Minibinder variants against a winged helix-turn-helix regulator

The target is a winged helix-turn-helix transcriptional regulator from Actinomycetes.

Target sequence: MPAIPTSQWSDPKLSPPRRGEKAFAQDLDARLGTYVKLAEQAIIAEKSVALRDYDLSVAQYATMMALYYVPGQSAAQLARTAAVTPQTMANVLSKLEDKRLIDRVPSDVHSRVNVVTLTAAGEALVLRADEGARNVEQRIRDEFTPEEGAQLRDLLRRLAVVLRGEEE

Starting binder sequence: GVEDMDEDELQWEFNFLFAELMRIVKKNPKLRIFVYAVLQLRFGYIKDNPEGLKKVLKNREWILEYFEEEAKKQ

The predicted pose of the binder on its target:
Amino acid sequence: MPAIPTSQWSDPKLSPPRRGEKAFAQDLDARLGTYVKLAEQAIIAEKSVALRDYDLSVAQYATMMALYYVPGQSAAQLARTAAVTPQTMANVLSKLEDKRLIDRVPSDVHSRVNVVTLTAAGEALVLRADEGARNVEQRIRDEFTPEEGAQLRDLLRRLAVVLRGEEE
Amino acid sequence: GVEDMDEDELQWEFNFLFAELMRIVKKNPKLRIFVYAVLQLRFGYIKDNPEGLKKVLKNREWILEYFEEEAKKQ
Repeated sequence: MPAIPTSQWSDPKLSPPRRGEKAFAQDLDARLGTYVKLAEQAIIAEKSVALRDYDLSVAQYATMMALYYVPGQSAAQLARTAAVTPQTMANVLSKLEDKRLIDRVPSDVHSRVNVVTLTAAGEALVLRADEGARNVEQRIRDEFTPEEGAQLRDLLRRLAVVLRGEEE
Repeated sequence: GVEDMDEDELQWEFNFLFAELMRIVKKNPKLRIFVYAVLQLRFGYIKDNPEGLKKVLKNREWILEYFEEEAKKQ
């Protein structure tokens, strides 16, 4: 029996012959932003696959890498560094703590503030996981000649600048 | 279950599904974009929308079967 009941998807009332999907796909195809989003999601998906063997989400991995480079950050600092919401960071830290990959300790400077460090197990794990994550970047680098890679970087930088209007 | 997943878990499971969908649709750029169109229009998938992610994940098996069939037509 399919996992989706017929009433949710195949039911004519709930899944009419909506010609809008193909038309919408054509509209998306006409936009450079679609391709940027697809490329980003593909990179994220492949990193998630690479991190599966280490039981780490991309957010967990990013948090641990941030702590590897700069130990003793608060949850707020980590959220900014890892570019995730405060709620996401709180959940990430809770799971890392449950796995005994981090410790929370009072700040030496501000006793009311807890800071986060990697445990020895956390440090060992993230360095192994980083090898897998770096393989994704190597696959991207190997796809392009040095000239194509430089051109792609320049074009993506220009795209970002044109939207902000401030930086080269 | 899906209902118990937080935002990080939902995104993580979606990333696995997306990787599998891209494998299924392989080299066909139009079908890759069609995946996005279907996910957005039928399941409400948009960035930072946990309800859309939950809807997608609840229908994971059907979505995979649908795109396996679409890939055969190509």

All structures and binding effects described here are computed predictions, not bench measurements.

The first mutant is Phe18Glu+Glu61Pro. In the template, meaning the best design so far, binder Phe18 in helix 1 rests against target Gln41 and Ala45, while Glu61 in helix 3 has no lasting target contact. The pair probably impairs binding severely, and the mutant cannot be placed reliably on the target. A charge in a packed site and a proline in a helix could each be responsible.

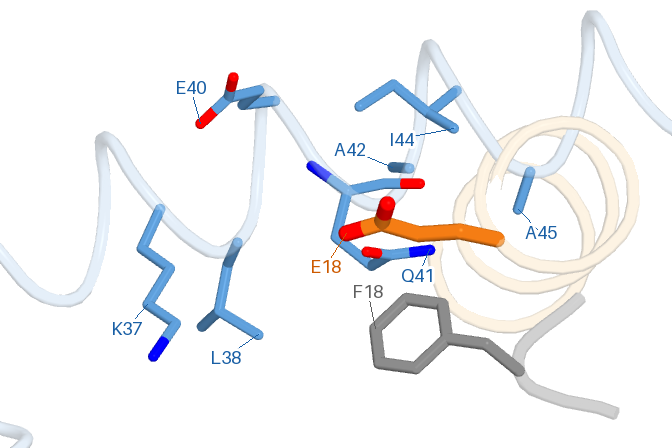
Phe18Glu overlaid on the template's pose near target Gln41 and Ala45, with the old side chain gray, the new one orange and target residues blue. Only one of the repeated predictions is pictured each time, with dashes for its possible hydrogen bonds; the discussion ignores those that don't recur across predictions.

Phe16His+Glu61Gly changes binder position 61 again, along with a helix 1 ring that lies against target Ser48, Val49 and Arg52. If it is applied, binding is predicted to stay about flat, so the template stands. His16 keeps those neighbours and adds a hydrogen bond to target Arg52, suggesting that this partly polar patch accepts a polar ring.

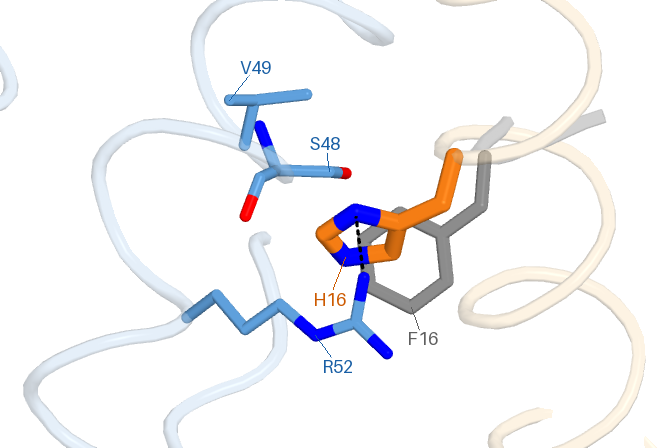
Phe16His beside target Ser48, Val49 and Arg52.

In Asn15Leu+Arg42Val, the outgoing Asn15 hydrogen-bonds to target Gln41 and Ser48, and Arg42 in helix 2 touches target Trp9 and forms a salt bridge with Glu21. Predicted engagement fades sharply, leaving no dependable binding position. Neither hydrophobic replacement can make those polar bonds, which may be the cause.

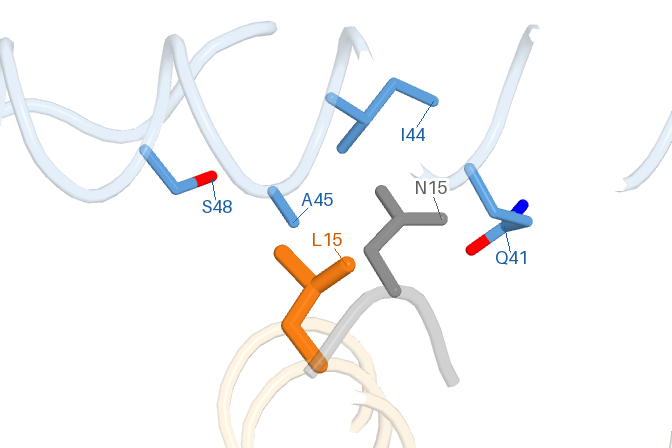
Asn15Leu beside target Gln41, Ala45 and Ser48.

Glu9Phe+Asn15His alters the same asparagine and a helix 1 glutamate that pairs with target Lys95. Against the template, the modelled effect on binding is a large reduction. No trustworthy complex emerges. Phenylalanine cannot form the salt bridge, and histidine, though polar, may not fit the geometry of asparagine's hydrogen bonds.

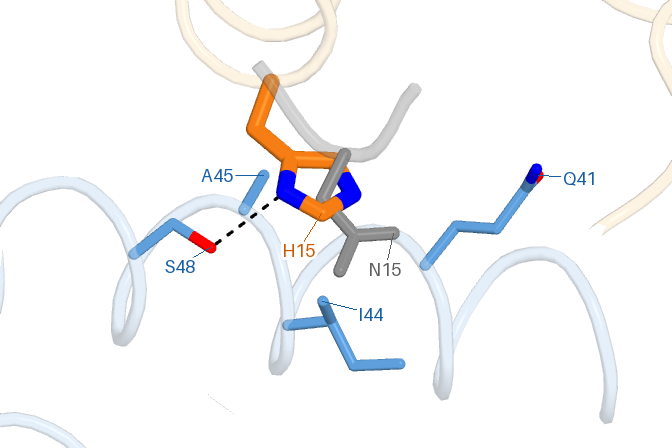
Asn15His beside target Gln41, Ala45 and Ser48.

Phe18His+Phe34Ile+Arg42Met edits the ring over target Gln41 and Ala45, a helix 2 ring against target Glu21 and Lys22, and the arginine paired with that glutamate. Together they probably weaken binding greatly. The binder's placement becomes uncertain, so the loss cannot be traced to a particular contact.

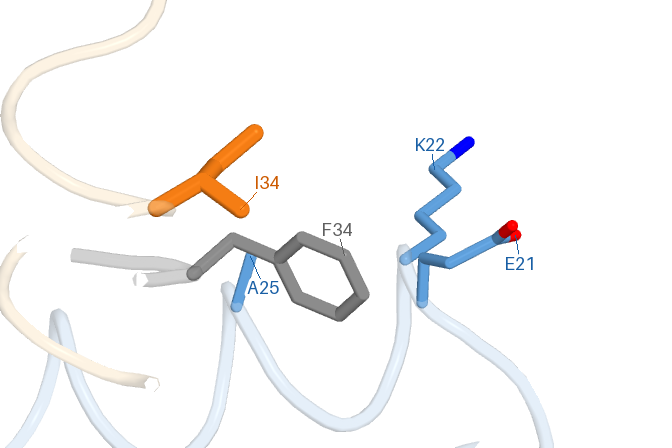
Phe34Ile beside target Glu21, Lys22 and Ala25.

Phe14Tyr+Phe16Leu concerns helix 1, where Phe14 leans on target Gln41 and Phe16 covers target Ser48, Val49 and Arg52. With these edits, binding is expected to go up, and the mutant becomes the template. Leu16 covers the same patch, Tyr14 only grazes Gln41, and binder Lys30 gains a salt bridge to target Asp29. That bridge may help, but contacts at the edited sites do not explain the gain.

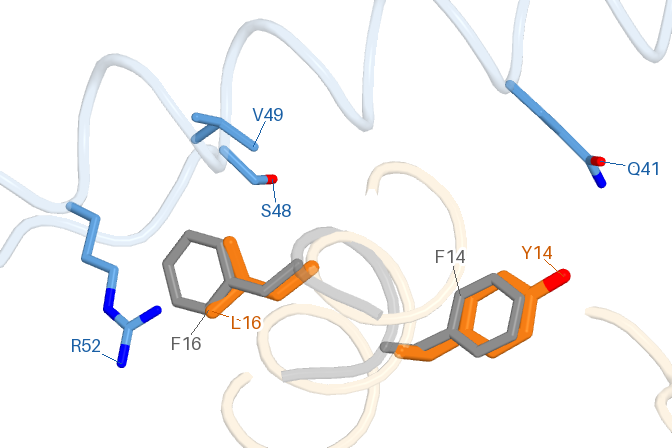
Phe14Tyr+Phe16Leu with target Gln41, Ser48, Val49 and Arg52.

Tyr36Ile+Arg42Val replaces a helix 2 tyrosine that lies along target Lys37 and Leu38, hydrogen-bonding to the former, and the arginine bridging to target Glu21. This mutant's predicted engagement fades. Ile36 keeps only Leu38, and Val42 has no stable partner. The short, branched side chains probably lack both the reach and the polar groups of the originals.

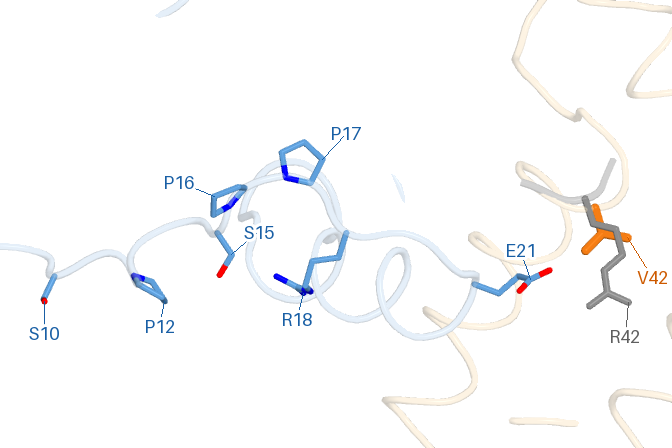
Arg42Val with target Pro17, Arg18 and Glu21.

Phe34Gln+Arg42Tyr changes two neighbours of target Glu21: the ring that also touches target Lys22, and the salt-bridging arginine. The computed effect on binding is a reduction. Gln34 makes no lasting contact, Tyr42 settles against target Trp9 and Leu14, and binder Lys30 loses its bridge. The new packing apparently does not repay what is lost.

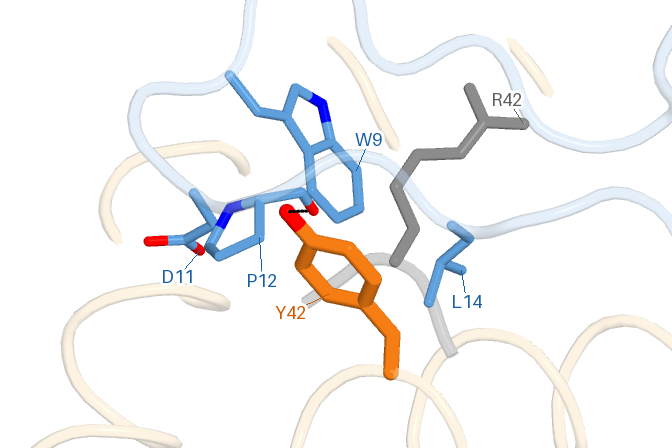
Arg42Tyr near target Trp9 and Leu14, with the old binder overlaid on the new pose.

Asp8Glu+Phe34Arg lengthens a helix 1 acid that hydrogen-bonds to target Ser57 and replaces the ring against target Glu21 and Lys22. It is predicted to impair binding. Glu8 keeps Ser57 and adds bonds to target Gln60 and Lys95, but binder Glu9 loses its own bridge to that lysine, and Arg34 merely brushes target Ala25. The neighbouring acids may simply be trading a partner.

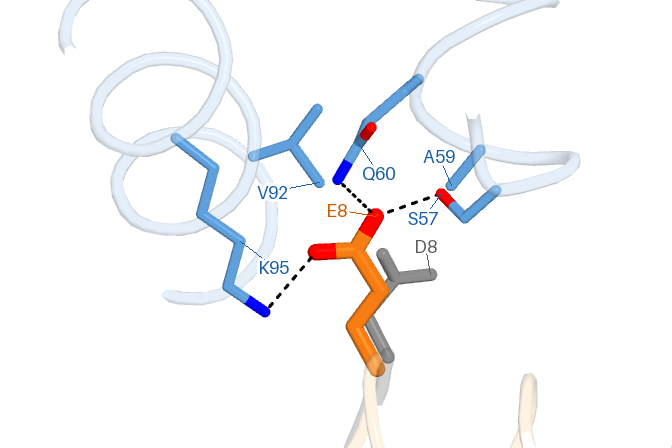
Asp8Glu with target Ser57, Gln60 and Lys95.

In Ile33Trp+Tyr66Phe, the original Ile33 of helix 2 nestles among target Ala25, Leu28, Asp29, Thr34 and Tyr35, while Tyr66 of helix 3 skims target Pro17. If both edits are made, predicted binding goes down steeply. The binder shifts, Trp33 retains only Ala25 and Leu28, and salt bridges to target Asp29 and Glu46 break, although Phe66 reaches target Trp9. Tryptophan is probably too bulky for this hollow.

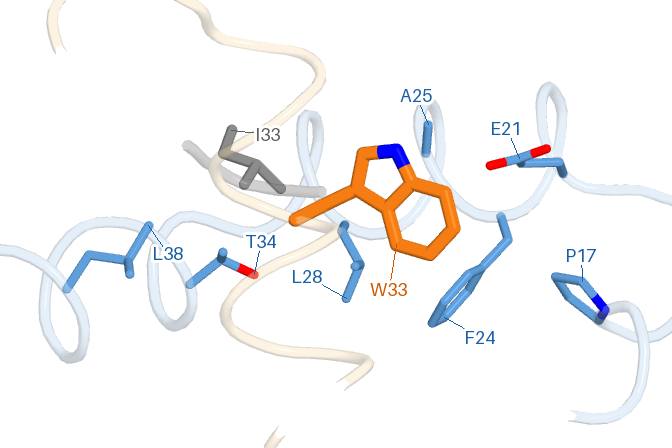
Ile33Trp with target Ala25, Leu28, Thr34 and Leu38.

Trp12Thr+Tyr14Phe shrinks a helix 1 residue lying across target Asp55, Leu56 and Ser57, and reverts the tyrosine that grazes target Gln41. Modelled engagement intensifies, and this is the new template. Thr12 hardly reaches Ser57, but Phe14 sits against Gln41 again and binder Asn15 gains packing with target Ala45 and Ser48. Removing the large ring may let helix 1 seat better, though neither edit is tested alone.

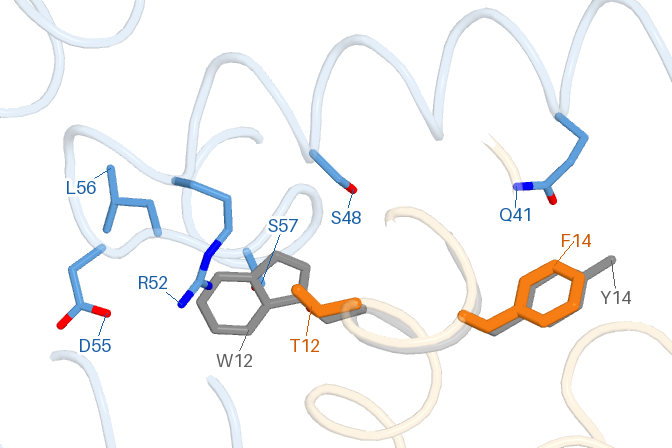
Trp12Thr+Tyr14Phe with target Gln41, Asp55, Leu56 and Ser57.

Asp8His+Asn15Ile+Gln40Arg replaces the binder's hydrogen-bond partners for target Ser57, Gln41 and Ser48, plus a helix 2 glutamine resting on target Phe24. The expected effect on binding is a large reduction, with no credible docked arrangement. Every mutant lacking Asn15 shares this result, which points to its hydrogen bonds, although each carries other edits too.

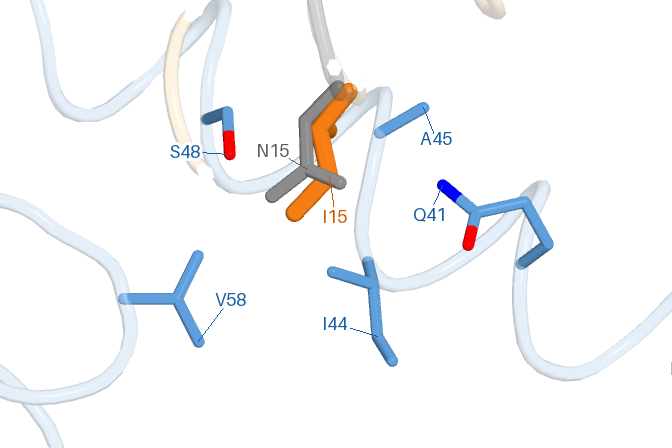
Asn15Ile overlaid on the template's pose, near target Gln41, Ala45 and Ser48.

Leu16Phe+Arg32Gln+Leu41Lys restores the ring at target Ser48, Val49 and Arg52. It also edits helix 2, where Arg32 skims target Leu38 and Leu41 contacts target Glu21 and Phe24. The set is predicted to improve binding and becomes the template. Phe16 and Gln32 keep their predecessors' neighbours, Lys41 lies on Phe24, and binder Phe18 gains target Ala42. Lysine may suit the nearby acidic Glu21, but no salt bridge appears between them and no single edit can be credited.

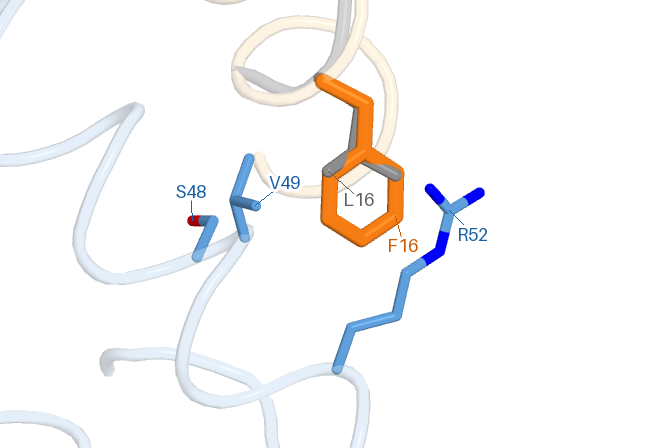
Leu16Phe beside target Ser48, Val49 and Arg52.

Glu7Tyr+Thr12Tyr+Phe16Leu runs along helix 1, where Glu7 hydrogen-bonds to target Thr88, Thr12 just reaches target Ser57, and Phe16 spans target Ser48, Val49 and Arg52. Once it is applied, binding is expected to go down. Tyr12 rests on Ser57, but Tyr7 loses the hydrogen bond and Leu16 lets go of Arg52. Since leucine served in earlier templates, the tyrosines or the combination are the likelier cause.

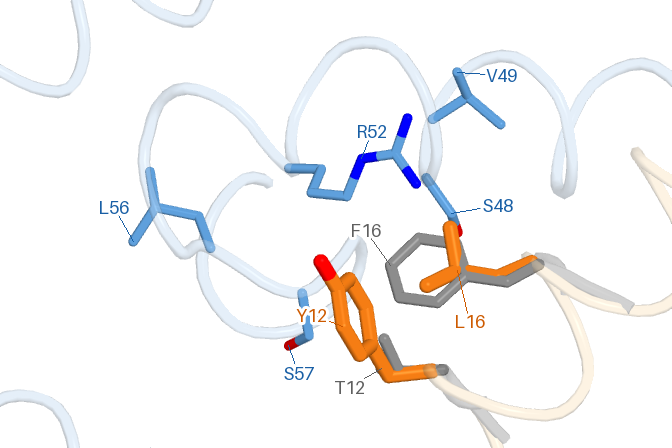
Thr12Tyr+Phe16Leu with target Val49, Arg52 and Ser57.

Thr12Ile+Phe16Met revisits the light contact with target Ser57 and the ring spanning target Ser48, Val49 and Arg52. Engagement likely fades a great deal in this prediction. Met16 holds only Val49, Ile12 presses on Ser57, and binder Asp8 loses its hydrogen bond there. Thinner packing and crowding near Ser57 may outweigh a new bridge from binder Glu13 to target Arg52.

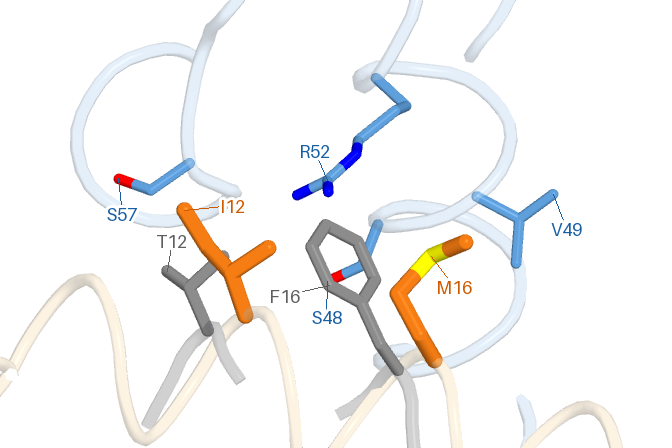
Thr12Ile+Phe16Met with target Ser48, Val49, Arg52 and Ser57.

Ala19Leu+Ala37Ser enlarges a helix 1 alanine facing target Ala45 and a helix 2 alanine facing target Phe24 and Ala25. Judged against the template, the predicted effect is a large reduction in binding. Leu19 adds target Glu46 and Val49, while Ser37 hydrogen-bonds to the backbone of target Glu21 but loses Phe24. Despite the added contacts, one or both sites probably need a small nonpolar residue for the helices to fit closely.

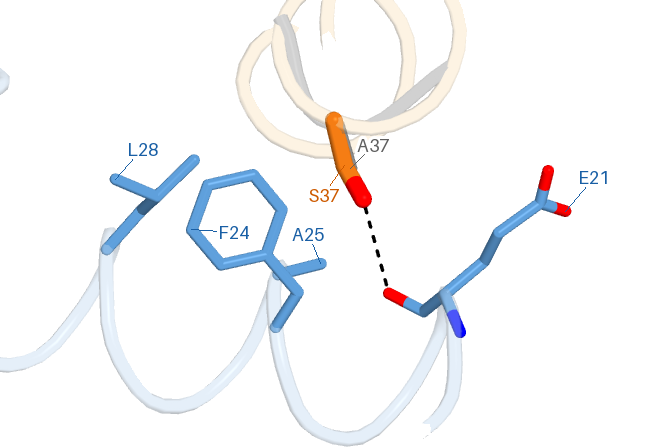
Ala37Ser beside target Glu21, Phe24 and Ala25.

Phe34Arg+Tyr36Phe swaps the ring touching target Glu21 and the tyrosine that lies along target Lys37 and Leu38 and bonds to the Lys37 backbone. The pair is predicted to improve binding and is carried forward. Phe36 keeps the packing without the hydrogen bond, Arg34 only brushes target Ala25, and binder Ile33 gains target Thr34. The ring at 36 thus seems to matter more than its hydroxyl. Arg34 also appears in a weaker mutant, so its own contribution is unclear.

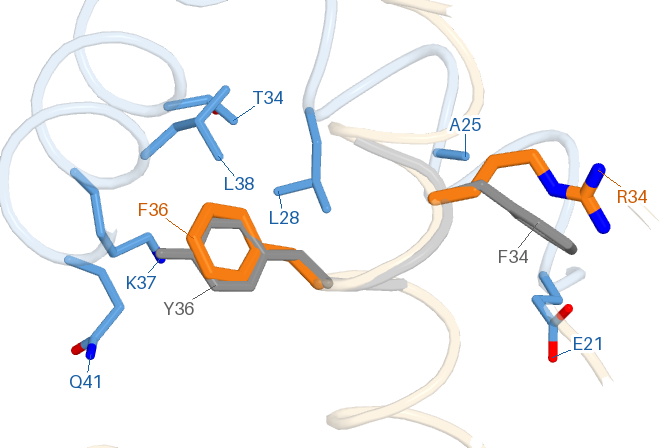
Phe34Arg+Tyr36Phe with target Glu21, Ala25, Lys37 and Leu38.

This mutant is the best overall, with a confidently modelled interface and far better predicted binding than the start. Its net change is Trp12Thr+Arg32Gln+Phe34Arg+Tyr36Phe+Leu41Lys.

Final binder sequence: GVEDMDEDELQTEFNFLFAELMRIVKKNPKLQIRVFAVLQKRFGYIKDNPEGLKKVLKNREWILEYFEEEAKKQ

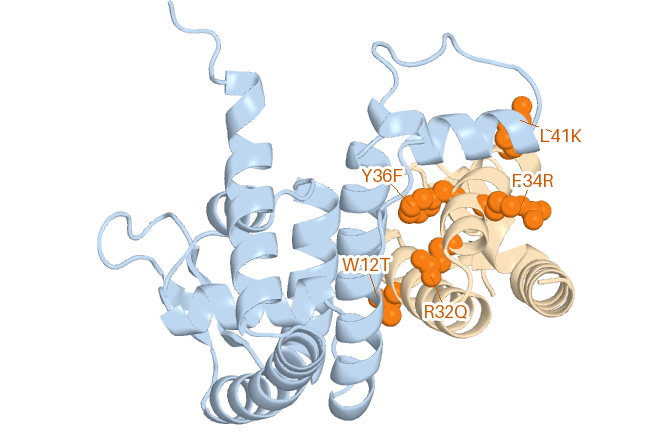
The whole final complex, with the target pale blue, the binder pale orange and side chains that differ from the start as orange spheres.

On binder helix 1, the predictions favor asparagine at 15, hydrogen-bonded to target Gln41 and Ser48, with phenylalanine at 18 and alanine at 19 over target Ala45. Position 16 should span target Ser48, Val49 and Arg52, as phenylalanine does and leucine or histidine can. Position 14 accepts phenylalanine or tyrosine, and a small threonine suits 12. Acids at binder positions 6 to 9 meet target Ser57, Thr88 and Lys95.

On helix 2, they favor a moderately sized hydrophobic residue at 33, an aromatic ring at 36 against target Lys37 and Leu38, and alanine at 37. Binder Gln40 and Lys41 cover target Phe24, while Lys30 and Arg42 pair with target Asp29 and Glu21. The changes to avoid, all inferred from combined edits, are replacing binder Asn15, Phe18 or Arg42, adding bulk at 33, and enlarging the interface alanines, even when doing so brings new contacts.